A binder for this site on the Thoeris anti-defense 2-like domain-containing protein has a mixed surface to deal with. Tryptophan, isoleucine, leucine and proline side chains lie among lysines and acidic residues, so covering the nonpolar parts also means accommodating charges that would otherwise sit in water.

Target sequence: MIKQDFGWAVNAIKKGKKATRSVWDDKDTFIFLVPGSSFSVNDSPLSNVYPQGTKIDYTPHIDMKTGGGPVTPWSPKQVDLLAEDWELVP

Starting minibinder, 91 residues: SDEEMRASLREIRDILEELVQSTPRSQDANDDVVYAYSAVRYAIARGGEKARELVREGIEALETAAVDAGGDEELRRRIEEIIELLRRLLQ

Co-folded model of the target and the binder:
């Protein structure tokens, strides 16, 4: 089994790949990069927070698709940062 | 047959594993070689038509890897050999 660390996984998701950990033991659970975007506030719900026409820059972020479940924002824990069991999901 | 397909895929998986181990992380082709290795592993596990879909995805990744190999002619040659092996499985 090939060992890949988190730094490698981060570079892979920046290229549009899906990464998972072997210990998660679920081929439908993976992380991926959501690109940033820029737009002007036109509609609810953002117009409830910002004046209409406000320019918003959403920065890139990482989400996790959980197997059979939702897509949620994801941040690594120390165990993920130090893991060497990262692999790609095709 | 599915059994023959899996046996061939296991041989190709082992070739890809060796290629991944010999491709530096800093090589632009690295992540697509690893993707193809993962696609072949998933193809072995899934079988059937899903396996064929995964082989096609692996081929596409390796085609990108061959381009990204740039001036590394030996790496490109090894990638292209694996592409041919995978294409034969789909015929």
């Amino acid at each position: 089994m090939i060992k890949q660390d988190f730094g490698w996984a981060v570079n892979a998701i920046k290229k549009g790949k899906k990464a998972t950990r072997s210990v998660w033991d679920d081929k439908d659970t993976f992380i991926f990069l959501v690109p940033g975007s820029s737009f002007s506030v036109n509609d609810s719900p953002l117009s409830n927070v910002y004046p209409q026409g406000t320019k918003i820059d959403y920065t890139p972020h990482i989400d996790m698709k959980t197997g059979g479940g939702p897509v949620t924002p994801w941040s690594p824990k120390q165990v993920d940062l130090l893991a060497e069991d990262w692999e790609l999901v095709p | 047959s599915d059994e023959e397909m899996r046996a061939s895929l296991r041989e190709i998986r082992d070739i890809l594993e060796e290629l991944v181990q010999s491709t530096p992380r800093s090589q632009d082709a690295n992540d697509d070689v690893v993707y193809a290795y993962s696609a072949v592993r998933y193809a072995i596990a899934r079988g059937g038509e899903k396996a064929r879909e995964l082989v096609r995805e692996g081929i596409e990744a390796l085609e990108t890897a061959a381009v990204d190999a740039g001036g590394d002619e030996e790496l490109r040659r090894r990638i292209e050999e694996i592409i041919e092996l995978l294409r034969r499985l789909l015929q």

All structures and outcomes here are model predictions, and none comes from an experiment.

The binder's second helix supplies most of the starting interface, running from the target's Trp8 and Lys15 to its Leu88 and Pro90. The first helix covers the target's Ile2. Each step changes the best design so far, which I call the parent, and the changes always refer to binder positions.

The first step, Y42E, is disfavored by the calculation. In the parent, Tyr42 on helix 2 lies against the target's Lys27 and Pro90. Glutamate could in principle pair with that lysine, but the model finds no reliable placement for the variant. A reasonable inference is that the ring offers a packing surface that a carboxylate cannot replace.

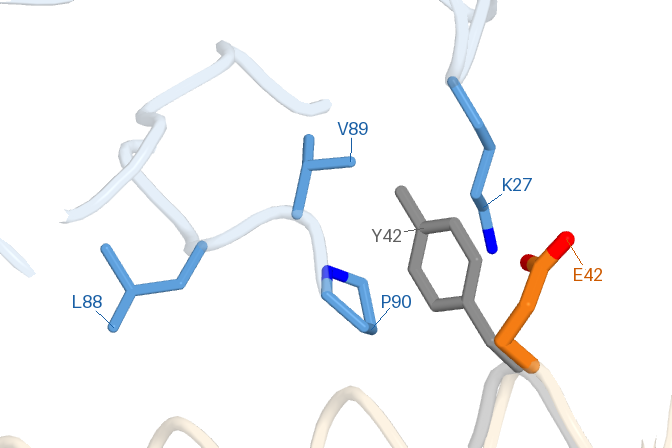
Y42E is shown with target Lys27, Leu88, Val89 and Pro90, with the old side chain in gray, the new one in orange and target residues in blue. These views use one predicted model apiece and draw its polar contacts as dashes; the description keeps to bonds found in a majority of the models.

Next comes E17A on helix 1, which is expected to hurt. Glu17 rests against the target's Ile2, a reminder that charged side chains also have carbon atoms to pack with. Alanine probably lacks the reach, although the variant's position is too uncertain to confirm that.

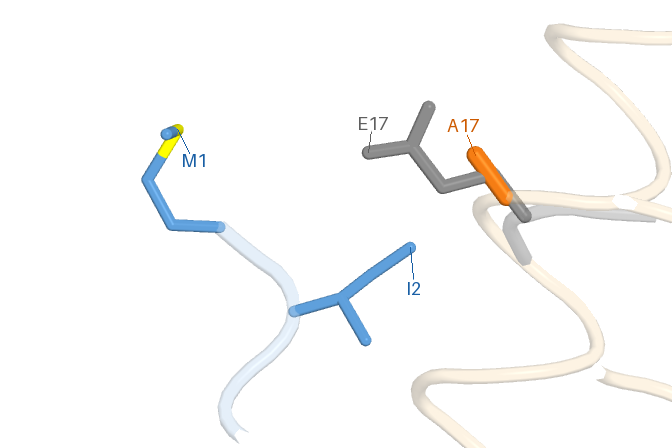
E17A is shown beside target Met1 and Ile2.

With D32N+Y42D, the predicted effect is negative. These helix 2 changes remove the charge Asp32 uses to pair with the target's Lys17 and again swap Tyr42 for an acid. No dependable complex emerges. The result agrees with Y42E, but the share due to each change is unknown.

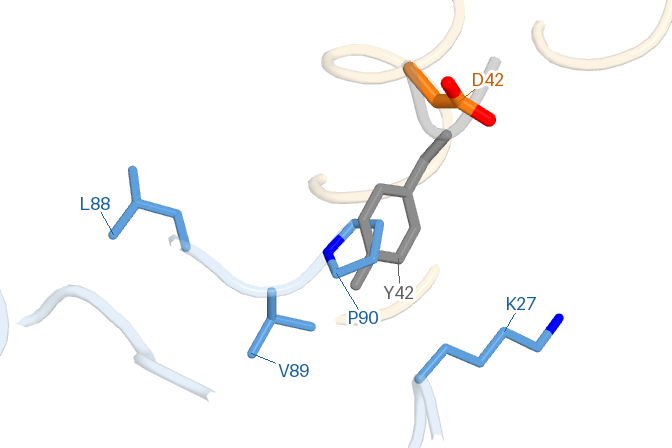
Y42D is shown with target Lys27, Leu88, Val89 and Pro90.

D68E, on helix 3, is favored by the calculation and becomes the new parent. It keeps the negative charge and adds a methylene group. Neither the old nor the new side chain touches the target consistently, so direct contacts do not explain the gain. Elsewhere, the binder's Asp31 picks up a salt bridge to the target's Lys17, possibly an indirect effect.

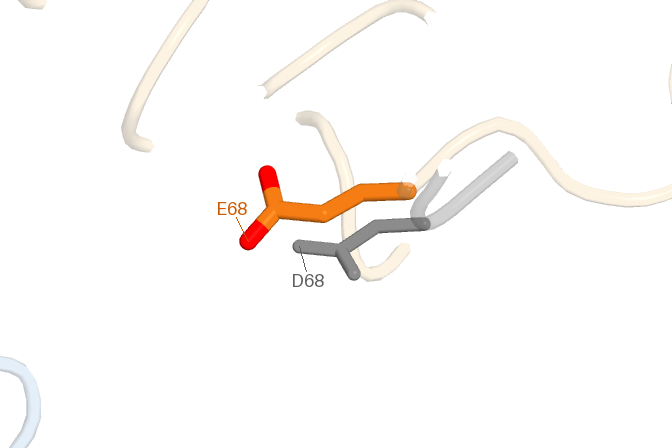
D68E is shown with no target residue close enough to draw.

D31N+R41F is much less likely to bind, by the model. In the parent, Asp31 pairs with the target's Lys15 and Lys17, while Arg41, farther along helix 2, pairs with the target's Glu87. Neither replacement can form a salt bridge, and the binder has no clear docked position. Because both change together, this does not show that each charge is needed.

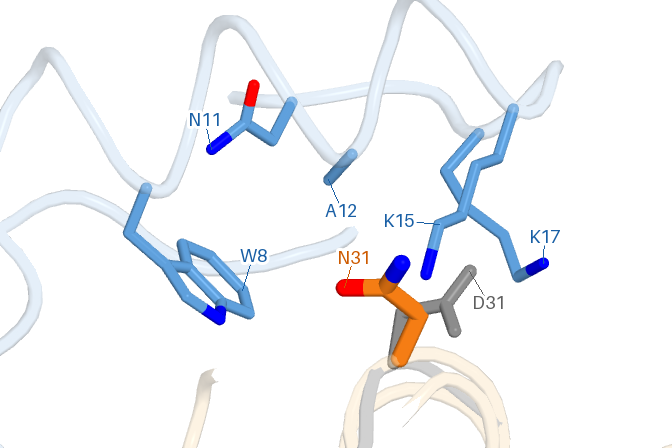
D31N is overlaid on the parent's pose, with target Trp8, Asn11, Ala12, Lys15 and Lys17.

The pair S38V+R41K is predicted to diminish binding sharply, leaving no trustworthy pose. Ser38 on helix 2 hydrogen bonds to the backbone of the target's Leu88 and touches its Pro90. Valine is bulkier and has no hydroxyl for that bond. Lysine keeps the charge of Arg41 but lacks the forked guanidinium group that suits a carboxylate like the target's Glu87. Either loss could be responsible.

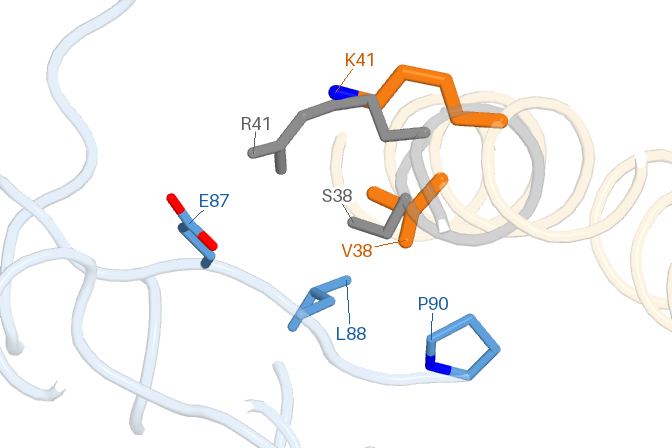
S38V+R41K is shown with target Glu87, Leu88 and Pro90.

For D32N+E57V, the predicted effect is strongly negative. Position 32 again gives up the charge that pairs with the target's Lys17, while Glu57 on helix 3 only grazes the target's Pro90 in the parent. The variant cannot be placed with confidence. It is tempting to blame D32N, but valine also removes a charge and is a poorer helix former than glutamate.

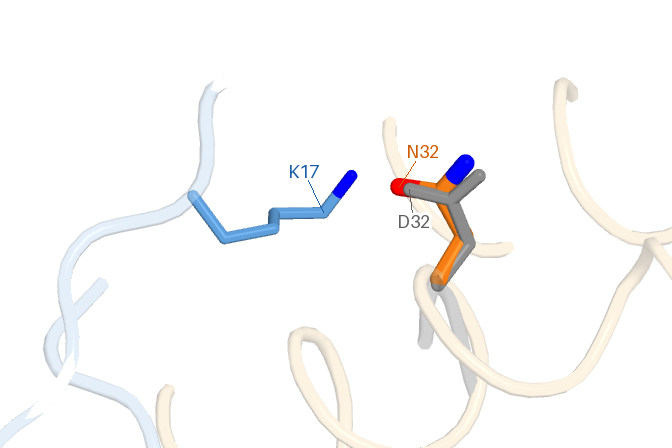
D32N is overlaid on the parent's pose beside target Lys17.

On its own, R41N is disfavored by the calculation. Asparagine is short and neutral, so it cannot reproduce the salt bridge to the target's Glu87, and the model settles on no definite arrangement. This single change is cleaner evidence that Arg41 matters, probably through that pairing.

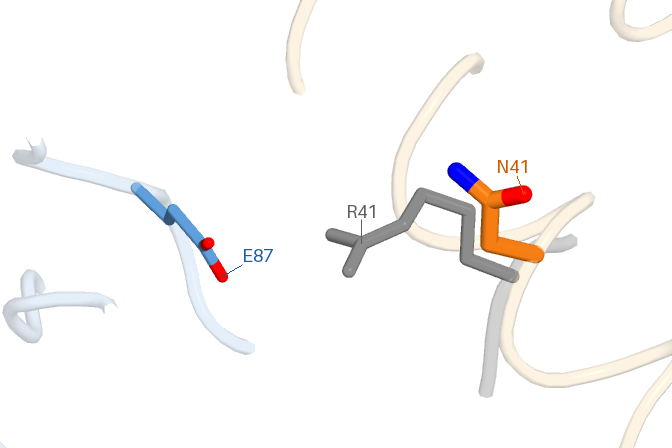
R41N is shown with target Glu87.

V20M+R46Q is expected to hurt. Val20 on helix 1 sits against the target's Ile2, and Arg46 on helix 2 leans on the target's Lys27 despite their like charges. Glutamine should ease that repulsion, but lost packing or the longer methionine may outweigh any benefit. The modelled complex is too uncertain to decide.

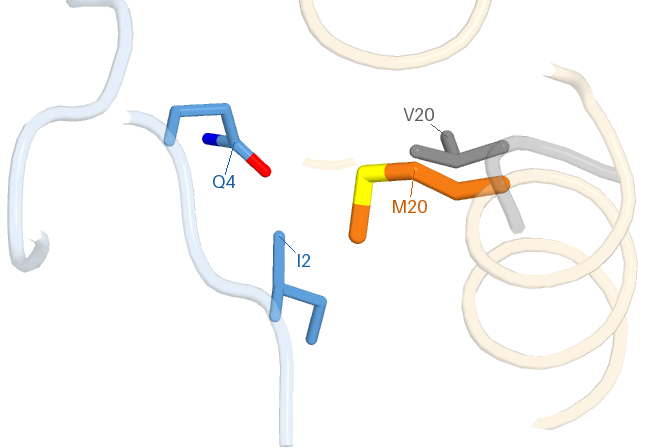
V20M is shown with target Ile2 and Gln4.

V20A+Y35M is predicted to boost binding, and both changes are carried forward. Tyr35 on helix 2 contacts the target's Lys17 and Pro90, and Met35 keeps those while adding Leu88 and Val89. A flexible nonpolar chain may follow this stretch better than a rigid ring. Ala20 only brushes the target's Ile2. Meanwhile, binder Arg41 gains contact with target Met1, and binder Ser38 loses it with target Pro90. This step alone cannot divide the credit.

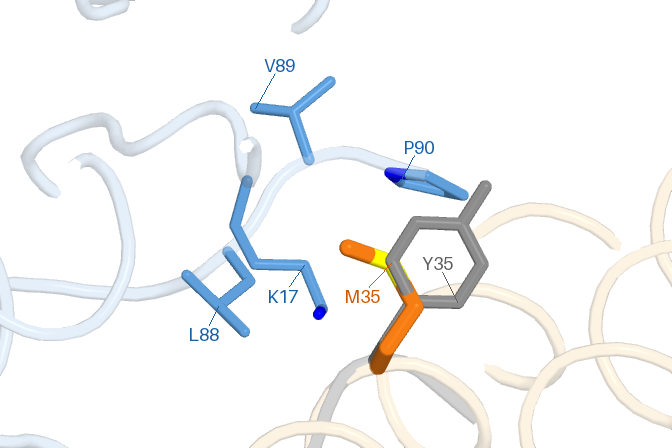
Y35M is shown with target Lys17, Leu88, Val89 and Pro90.

D31I makes the design more likely to bind, by the model, and joins the parent. Asp31 contacts the target's Trp8 and Lys15 and forms salt bridges with Lys15 and Lys17. Ile31 gives up those bridges but nestles among the target's Trp8, Asn11, Ala12, Lys15 and Lys17. The lysines still have partners: binder Asp32 now pairs with both, and binder Glu68 reaches Lys15. Binder Met35 loses its contact with target Val89. The likely lesson is that a spot ringed by lysines can welcome a hydrophobic residue, which covers their carbon stems while nearby acids meet their charged tips.

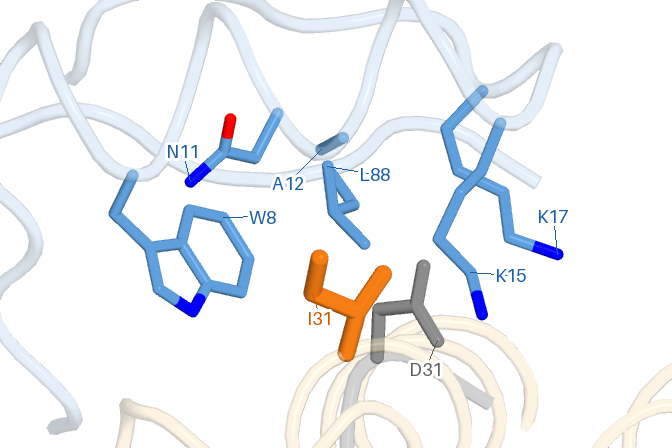
D31I is shown with target Trp8, Asn11, Ala12, Lys15, Lys17 and Leu88.

A20V+D28P leaves predicted binding about the same, so the parent stays. Val20 restores fuller contact with the target's Ile2, but binder Glu17 loses a hydrogen bond to the backbone of target Met1, and binder Arg41 no longer touches that methionine. These effects may cancel. Position 28, early in helix 2 where proline is often tolerated, skims the target's Lys15 with either side chain.

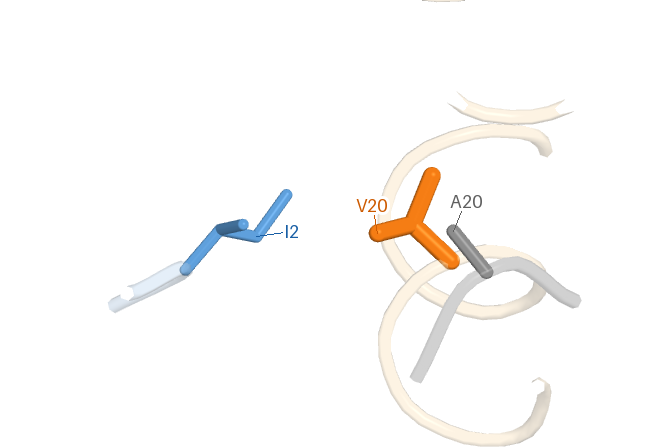
A20V is shown beside target Ile2.

Taken alone, A20V is strongly disfavored by the calculation. The binder shifts on the target, Val20 has no lasting contact, and the hydrogen bond from Glu17 to target Met1 disappears again. Alanine may let helix 1 sit where that bond can form. The contrast with the previous step suggests that Pro28 offsets the cost of valine, though the contacts do not show how.

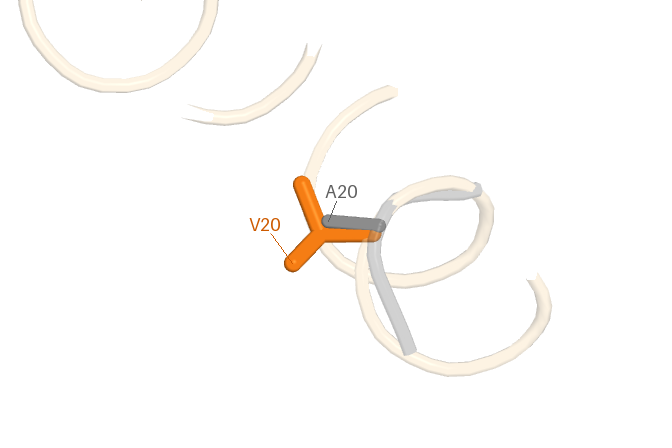
A20V is shown with the parent laid onto the variant's pose and no target residue close enough to draw.

The predicted effect of Y42M is negative. Tyr42 now covers the target's Lys27, Val89 and Pro90. Methionine keeps Lys27 and Pro90 but misses Val89, and binder Met35 also loses contact with target Lys17. Together with the acidic replacements, this suggests that the broad ring matters beyond simple hydrophobicity.

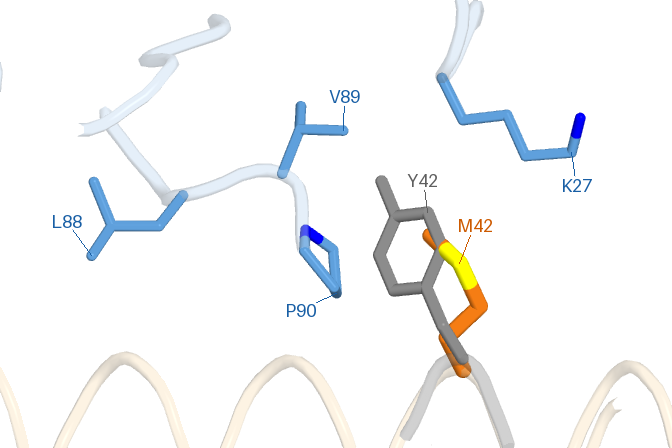
Y42M is shown with target Lys27, Leu88, Val89 and Pro90.

A20W is expected to hurt a great deal. The light contact between Ala20 and the target's Ile2 might look like room to fill, but tryptophan yields no convincing complex. Its bulk plausibly crowds the target's N-terminal segment.

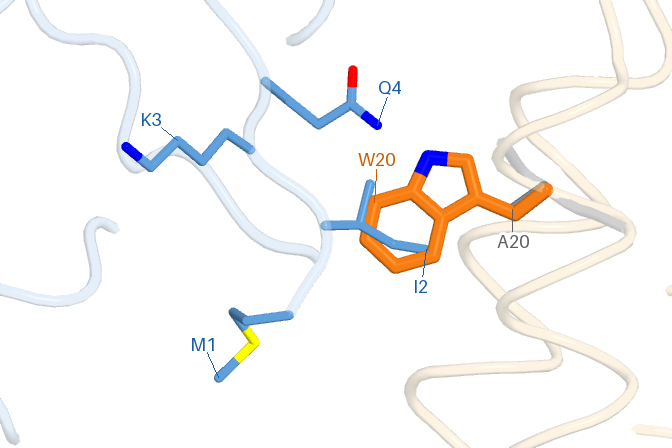
A20W is overlaid on the parent's pose, with target Met1, Ile2, Lys3 and Gln4.

With E57Q, the design is far less likely to bind, by the model, and its placement becomes uncertain. Glutamine is nearly the same size as glutamate, and the faint contact of Glu57 with target Pro90 does not explain so large an effect. The charge may support the binder's fold or a longer-range attraction. This also cautions against blaming D32N for the D32N+E57V result.

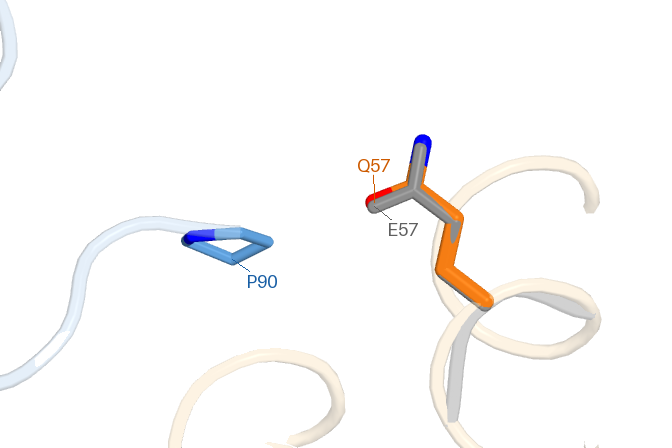
E57Q is overlaid on the parent's pose beside target Pro90.

The best design overall carries V20A+D31I+Y35M+D68E. The calculation favors it strongly over the start and is confident in its interface.

Final sequence: SDEEMRASLREIRDILEELAQSTPRSQDANIDVVMAYSAVRYAIARGGEKARELVREGIEALETAAVEAGGDEELRRRIEEIIELLRRLLQ

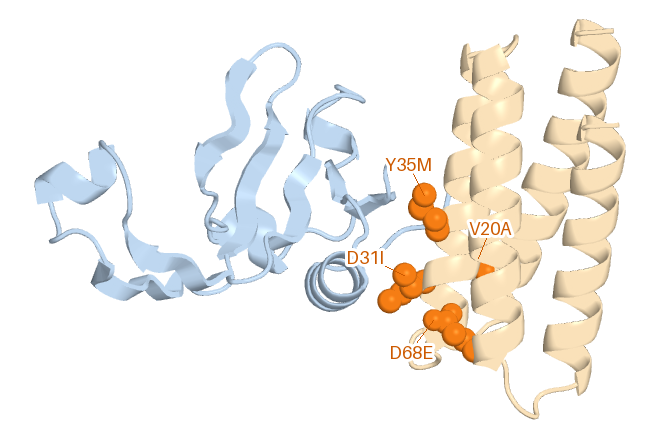
The final complex is shown with the target in pale blue, the binder in pale orange and the side chains that differ from the start as orange spheres.

For this target, the predictions favor a largely nonpolar face on helix 2. A branched hydrophobic residue, Ile31, fits between the target's Trp8 and its nearby lysines, with Val34 spanning target Trp8 and Leu88. Flexible Met35 and aromatic Tyr42 cover the region around target Pro90, joined by Ala39 and, from helix 3, Leu54. Of these, only Ile31 and Tyr42 are backed by single changes.

Around that face, the favored design keeps specific polar partners. Arg41 supplies a long cation for target Glu87, Glu17 reaches target Met1 and Ile2, and the acids Asp32 and Glu68 between them meet target Lys15 and Lys17. The small hydroxyl side chain of Ser38 bonds to the backbone of target Leu88. Binder Arg25, Asn30 and Tyr37 contact target Asp5, Trp8 and Ile2 respectively, though they are never varied.

The predictions also favor keeping position 20 small and position 57 acidic, even though both hardly meet the target. They argue against trimming Glu17 to alanine, giving up Arg41, or trading the ring of Tyr42 for an acid or methionine.